A histidine on one strand of our target sits ringed by aromatic side chains from the antibody. The target is a bacterial Imm33-like domain-containing protein, and the binder is an antibody Fv.

Target sequence: MSIELNQQECCEHYGAQYQPVEQAQLVTISKGIYEGVTPVEGVRYPSPEHMSGWWLTTDEYNGNIDSLVTVHFQHIIEKRPELALYMALPFGYRFNLGGETEHVWFDQEVANESI

Starting design: VH: EVQLVESGGGLVQPGGSLRLSCAASGFTFSDYYMNWVRQAPGKGLEWVGEIFPKEFGYTTHYAESVKGRFTISRDDSKNSLYLQMNSLKTEDTAVYYCARQAKDEDDPYYYIFSFDPWGQGTTVTVSS VL: DIVMTQTPLSLSVTPGQPASISCKSSQSGYNIFLQFFLNWVLQKPGQSPQRLIYEVSKRASGVPDRFSGSGSGTDFTLKISRVEAEDVGVYYCMQALDDPTFGQGTKLEIK

Structure prediction before any mutation:
């Protein structure tokens, strides 16, 4: 099963351009992501070339940036493939997944942010 | 013990070529990003380029100052990193270090964007 | 390329006294990412460079706790609480947010 085809379907569903993450690009994550914690909030910021722009956090994240780590996107595919399906959405997209309701939206302030 | 040992430095004329080697030991070489960094006499450090591990297709990236002239390669079966330098210029005169990109000791999926260790360096002199 | 600017470029310190080195990034955007990519490297006389601090404030293995790093945004600082003779050398800040670049270096000497 090709993750790329499923990602393209996701982008088409939301009317968004397909903006894939290369396997070696970095994703910023909080603790709990590799352990399968839900819900997960994802936000894609404009970013330098080797960064995907994605930040994935759980409710355990308290805003302390020193608690965040970076991992290759390949490892998100391996550990959290259900999140990876949404991660070809372009800069500015956000999601909240794995809760009682799933929500995906475009946030213009995120798209214009340089963090 | 993790070790990196460079070799192949020497004197070469402008326009010439030289190939540097870096022998790695004490770690699983094929799992690591590898880098070349140089230091001109009496000057600071300048990154030259990187090569990705096998799982990311051995992709290479270069500093603009060497792009098109230098080629980084690796042979994981020999635990060796290489720098092929062509069309050498006097400003390429430097000590050349190989450097390993670090990983988190407790969780090897977490890359640390720093160099550890560095090799001892090998000297390249480009002069007529 | 991201330019890293260090001050001072030379520092002469009496043993047992503190030292402080500043490093500023030319990068105005993506500054939050520098928390993952800002490093300090020490090159002792006649030696190859060695990792000192990574991720702004984390000490590499074997680095004494008299060394500390701090900073955010574009401004970063390395402090040595009590300089010892073995601390002589050149200190470089380095960013790896993009193609790695180093500051000019700060030479630390004992007076």
């Amino acid at each position: 099963m090709s993750i790329e085809l499923n990602q393209q379907e996701c982008c088409e569903h939301y009317g968004a351009q397909y903006q894939p993450v290369e396997q070696a690009q970095l994703v910023t994550i909080s603790k709990g992501i590799y352990e399968g914690v839900t819900p997960v909030e994802g936000v894609r910021y404009p970013s330098p070339e080797h960064m995907s722009g994605w930040w994935l956090t759980t409710d355990e994240y308290n805003g302390n940036i020193d608690s965040l780590v970076t991992v290759h996107f390949q490892h998100i595919i391996e550990k959290r493939p259900e999140l990876a399906l949404y991660m070809a959405l372009p800069f500015g997209y956000r999601f909240n997944l794995g809760g009682e309701t799933e929500h995906v939206w475009f946030d213009q302030e995120v798209a214009n942010e340089s963090i | 013990e993790v070790q990196l040992v460079e070799s192949g430095g020497g004197l070469v004329q402008p326009g010439g070529s030289l190939r540097l080697s870096c022998a790695a030991s004490g770690f699983t070489f094929s799992d690591y990003y590898m880098n070349w960094v140089r230091q001109a006499p009496g000057k600071g450090l300048e990154w030259v380029g990187e090569i990705f591990p096998k799982e990311f297709g051995y992709t290479t990236h270069y500093a603009e100052s060497v792009k098109g002239r230098f080629t980084i390669s690796r042979d994981d079966s020999k635990n060796s990193l290489y720098l092929q330098m062509n069309s050498l210029k006097t400003e390429d005169t430097a000590v050349y270090y190989c450097a390993r990109q670090a990983k988190d000791e407790d969780d090897p999926y977490y890359y640390i964007f720093s160099f550890d260790p560095w090799g001892q360096g090998t000297t390249v002199t480009v002069s007529s | 390329d991201i330019v890293m600017t260090q001050t001072p470029l030379s520092l002469s310190v009496t043993p047992g006294q503190p030292a402080s080195i500043s490093c500023k990034s030319s990068q105005s955007g993506y500054n939050i990412f520098l928390q993952f990519f800002l490093n300090w490297v020490l090159q002792k006389p006649g030696q190859s460079p060695q990792r000192l601090i990574y991720e702004v404030s984390k000490r590499a293995s074997g680095v004494p706790d008299r060394f500390s790093g701090s900073g955010s945004g574009t401004d970063f600082t390395l402090k040595i609480s009590r300089v010892e003779a073995e601390d002589v050398g050149v200190y470089y800040c380095m960013q790896a947010l993009d193609d790695p670049t180093f500051g000019q270096g700060t030479k630390l000497e004992i007076k």

Every structure and binding effect here comes from computation, not measurement. Numbering runs sequentially along each chain. Antibody residues are marked heavy or light, and all others belong to the target, including that histidine, His72.

## Candidate 1: light Phe33Met

We begin in CDR-L1, where light Phe33 rests against the target's Ser47, Pro48, Met51 and Trp55. Methionine is predicted to be beneficial, and this becomes the running best. It gives up Pro48 and Trp55 but reaches the terminal Ile115, while heavy Tyr110 loses Tyr34. Light Met33 and light Ile32 both form backbone hydrogen bonds with Ile115, so the flexible side chain may let the target's tail settle against the loop.

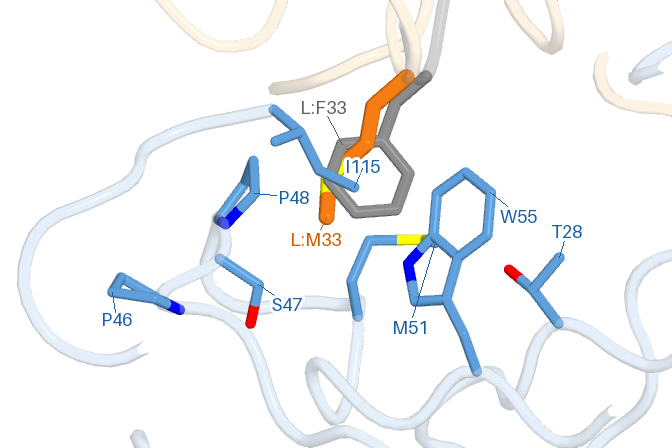
Light Phe33Met, with the old side chain gray, the new one orange, and target residues including Ser47, Met51 and Ile115 blue. These views use one predicted model apiece and draw its polar contacts as dashes; a bond that most other predictions lack is treated as absent in the text.

## Candidate 2: heavy Phe56Asn

In CDR-H2, heavy Phe56 lies against Gln23, Ala24, His72 and Gln74. Asparagine ranks far worse than the running best. No reliable complex emerges, but a small amide probably cannot replace the ring's broad surface.

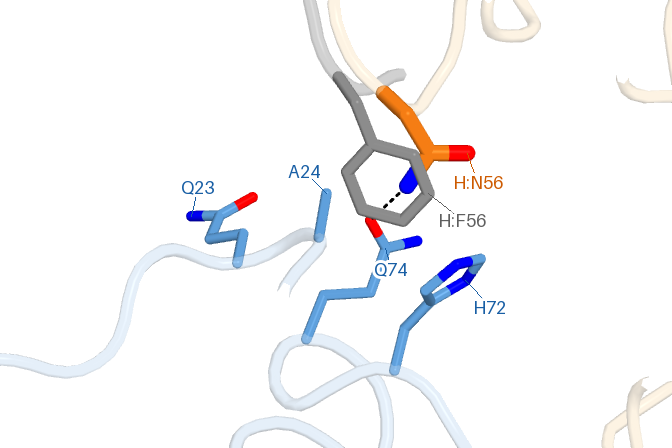
Heavy Phe56Asn with target Gln23, Ala24, His72 and Gln74.

## Candidate 3: light Leu97Thr

Light Leu97, in CDR-L3, touches Pro48 and hydrogen-bonds through its backbone to His50. Threonine is expected to hurt badly, so leucine stays. The binding geometry is uncertain, though a shorter, more polar side chain may cover the proline poorly.

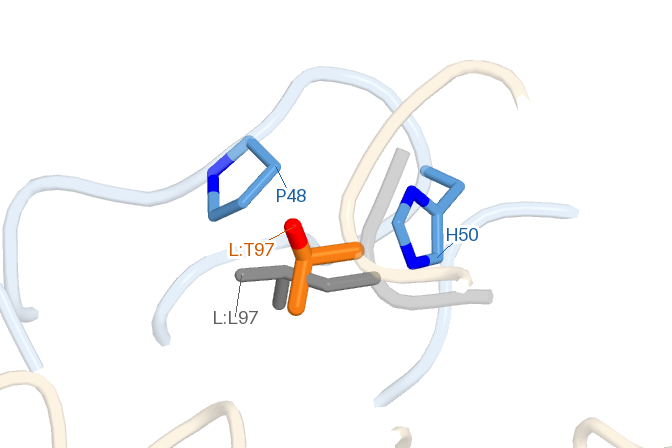
Light Leu97Thr beside target Pro48 and His50.

## Candidate 4: heavy Tyr110Lys

In the running best, heavy Tyr110 of CDR-H3 contacts Val69. The mutation is predicted to be neutral and is not kept. Lysine also reaches Val69, suggesting that its hydrocarbon stem can stand in for the ring.

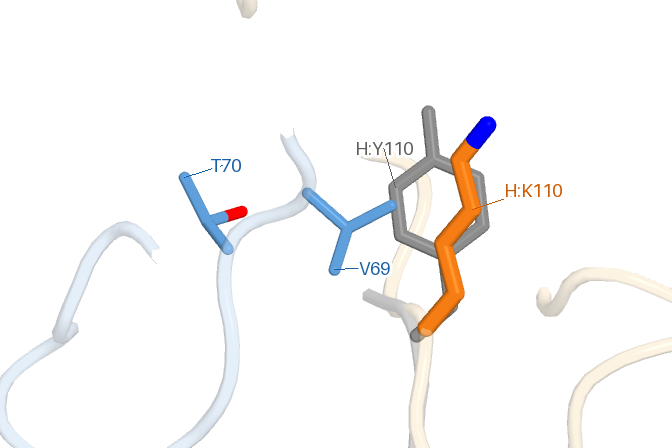
Heavy Tyr110Lys near target Val69 and Thr70.

## Candidate 5: light Tyr30Met

Light Tyr30, in CDR-L1, spans Pro46, Ser47, Pro48, Ser114 and Ile115, with a backbone hydrogen bond to Ser114. By the score, methionine is far inferior. This candidate cannot be placed with confidence; perhaps it takes a rigid ring to bridge the target's loop and tail.

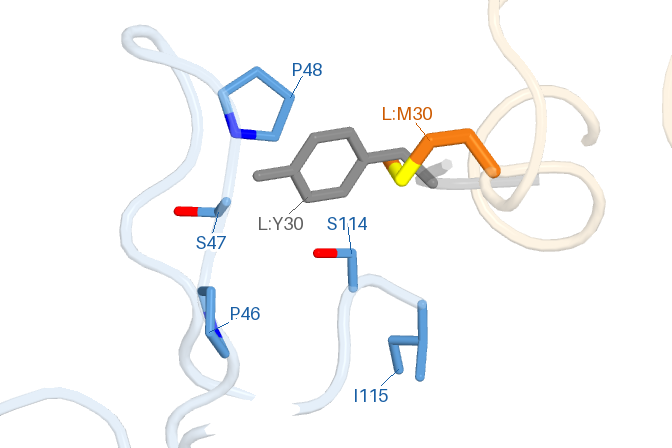
Light Tyr30Met, overlaid on the earlier design's pose, with target Pro46, Ser47, Pro48, Ser114 and Ile115.

## Candidate 6: heavy Phe56Tyr

Now we add a hydroxyl to the heavy-chain ring beside Ala24 and His72. The prediction is strongly deleterious. We have no trustworthy structure to inspect, but the hydroxyl may crowd the site or be buried without a partner.

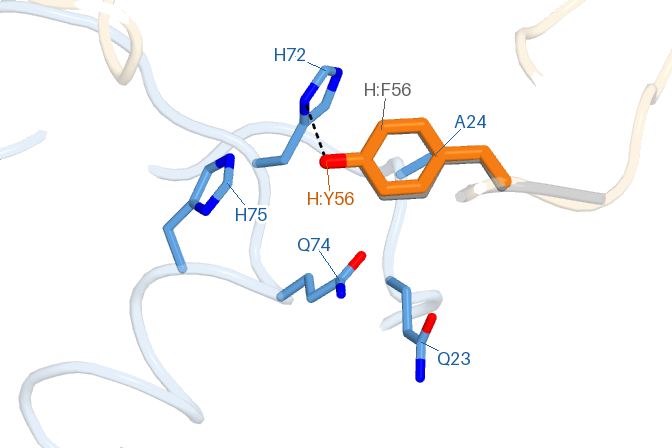
Heavy Phe56Tyr with target Gln23, Ala24, His72, Gln74 and His75.

## Candidate 7: heavy Phe56Arg

What about a long, positively charged side chain where that ring meets Gln23 and Gln74? Arginine ranks far worse. Its contacts are unresolved, though burying a charge here could be costly.

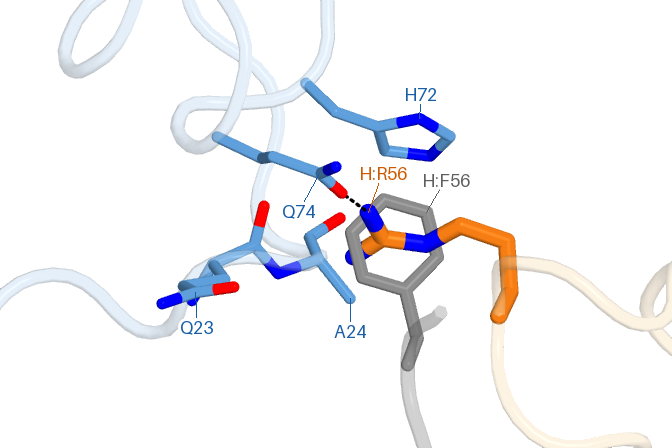
Heavy Phe56Arg among target Gln23, Ala24, His72 and Gln74.

## Candidate 8: light Ile32Val

Back in CDR-L1, light Ile32 nestles against Trp55, Ile65 and Ile115. Valine ranks about level, leaving the running best unchanged. It keeps those contacts and the backbone bond to Ile115, and heavy Tyr110 regains Tyr34. Isoleucine's extra carbon appears dispensable.

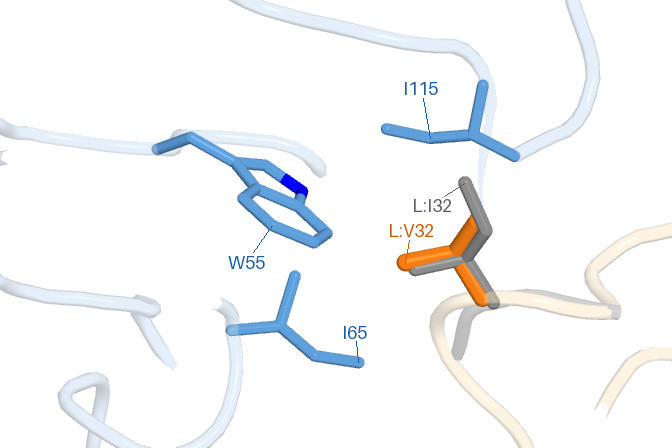
Light Ile32Val with target Trp55, Ile65 and Ile115.

## Candidate 9: heavy Phe56Thr

Here a short, branched side chain replaces the CDR-H2 ring that covers Ala24 and His72. Threonine is expected to hurt considerably. The model settles on no dependable arrangement, and lost nonpolar surface is again a plausible cause.

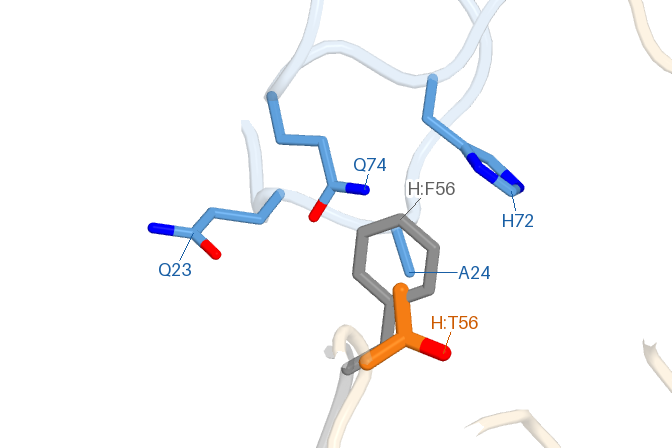
Heavy Phe56Thr near target Gln23, Ala24, His72 and Gln74.

## Candidate 10: light Leu97Asp

This mutation puts a negative charge where light Leu97 meets Pro48 and His50. The result is far inferior by the score. No convincing complex is predicted, but aspartate and threonine together suggest that this position needs nonpolar bulk.

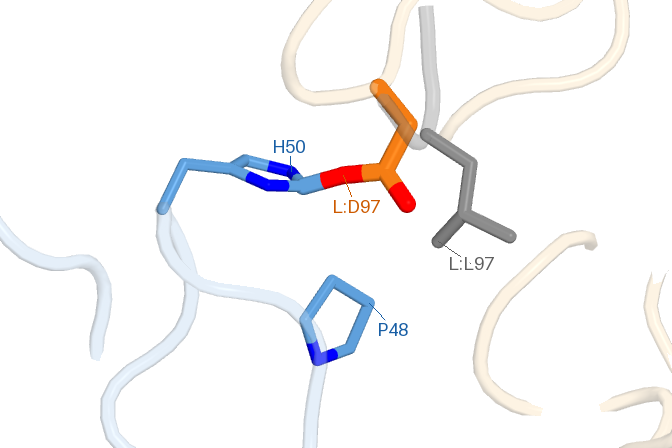
Light Leu97Asp beside target Pro48 and His50.

## Candidate 11: heavy Phe56Met

Methionine offers a flexible, nonpolar substitute for the ring touching Gln23, Ala24, His72 and Gln74. It ranks worse, though by less than the other replacements. Of those partners it loses only Gln23, so hydrophobicity probably does part of the job, and phenylalanine's shape the rest.

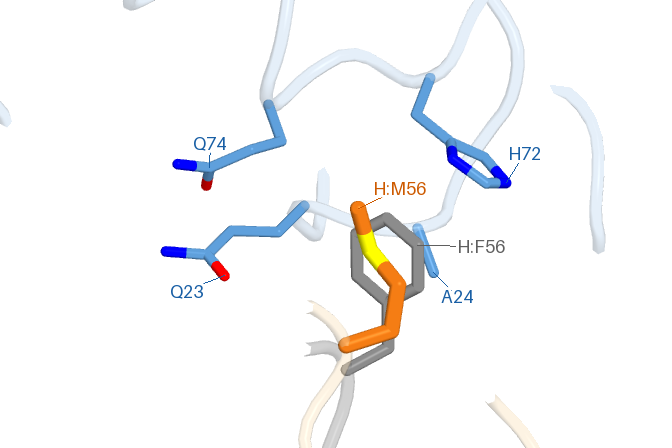
Heavy Phe56Met with target Gln23, Ala24, His72 and Gln74.

## Candidate 12: light Asn31Trp

Light Asn31, in CDR-L1, only grazes Ile115. Tryptophan is predicted to be deleterious and is dropped. It too just brushes Ile115, while light Met33 loses Ser47, so the added bulk may disturb the loop without adding useful packing.

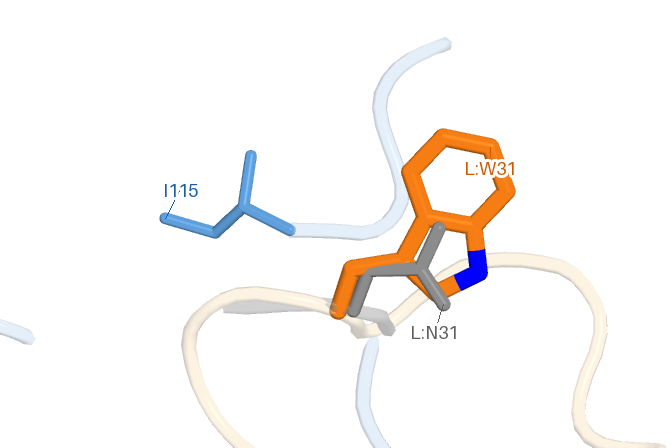
Light Asn31Trp next to target Ile115.

## Candidate 13: heavy Tyr111Val

In CDR-H3, heavy Tyr111 leans on His72. Valine ranks far better and joins light Met33 in the running best. It contacts Leu26, Thr70 and Val71 as well as His72, and its backbone hydrogen-bonds to Thr70. Valine is compact and favors extended backbones, which probably lets the loop lie closer along the target's strand.

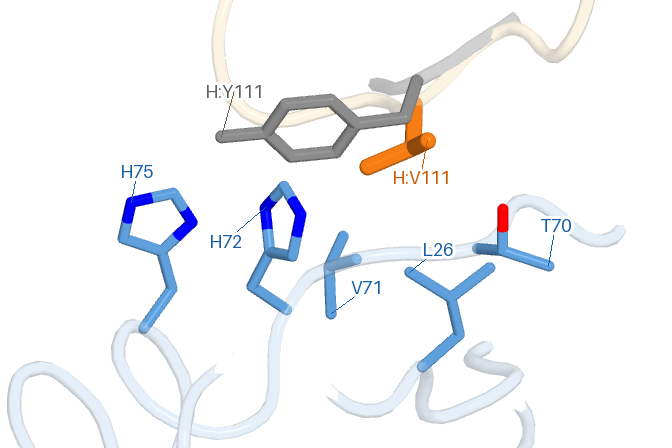
Heavy Tyr111Val with target Leu26, Thr70, Val71, His72 and His75.

## Candidate 14: heavy Phe113Arg

Nearby in CDR-H3, heavy Phe113 now touches Leu26 and His50. Arginine is expected to help, and we carry it forward. It retains only His50, a contact that light Phe37 loses. These changes do not explain the gain.

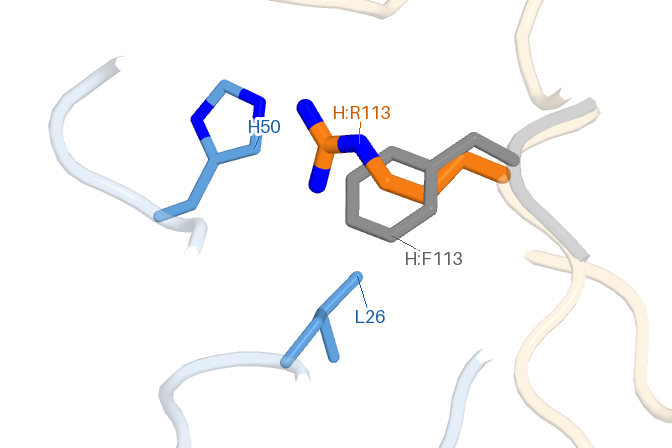
Heavy Phe113Arg beside target Leu26 and His50.

## What this target asks of a binder

The best design overall is light Phe33Met + heavy Tyr111Val + heavy Phe113Arg. It ranks far better than the start, with a confidently predicted interface.

Final design: VH: EVQLVESGGGLVQPGGSLRLSCAASGFTFSDYYMNWVRQAPGKGLEWVGEIFPKEFGYTTHYAESVKGRFTISRDDSKNSLYLQMNSLKTEDTAVYYCARQAKDEDDPYYVIRSFDPWGQGTTVTVSS VL: DIVMTQTPLSLSVTPGQPASISCKSSQSGYNIMLQFFLNWVLQKPGQSPQRLIYEVSKRASGVPDRFSGSGSGTDFTLKISRVEAEDVGVYYCMQALDDPTFGQGTKLEIK

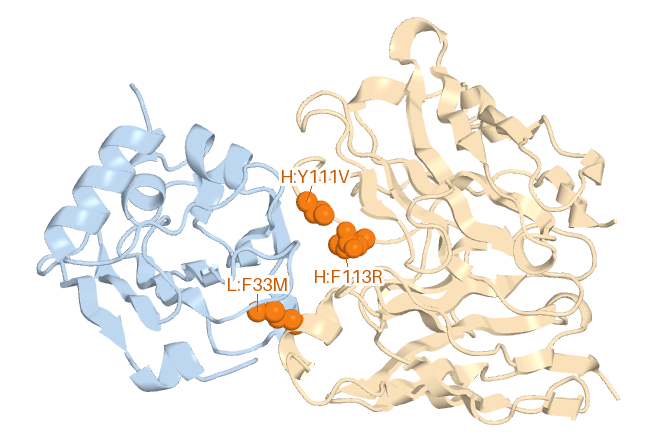
The final complex, with the target pale blue, the binder pale orange and the mutated side chains as orange spheres.

So what do the predictions favor? First, side chains that allow backbone pairing: compact valine at heavy 111 against Thr70, and flexible methionine at light 33 against Ile115. Both outrank the larger aromatic residues they replace.

Second, they favor keeping the anchors: heavy Phe56 over Ala24 and His72, light Tyr30 between the target's loop and tail, and light Leu97 on Pro48. Heavy Tyr33, heavy Tyr109, light Phe36 and light Phe37 also line the interface, though no candidate tests them. Arginine is preferred to phenylalanine at heavy 113, while heavy 110 tolerates lysine and light 32 tolerates valine.

Finally, the predictions argue against short polar residues at light 97, tryptophan at light 31, methionine at light 30, and every replacement tried for heavy Phe56, even one as similar as tyrosine.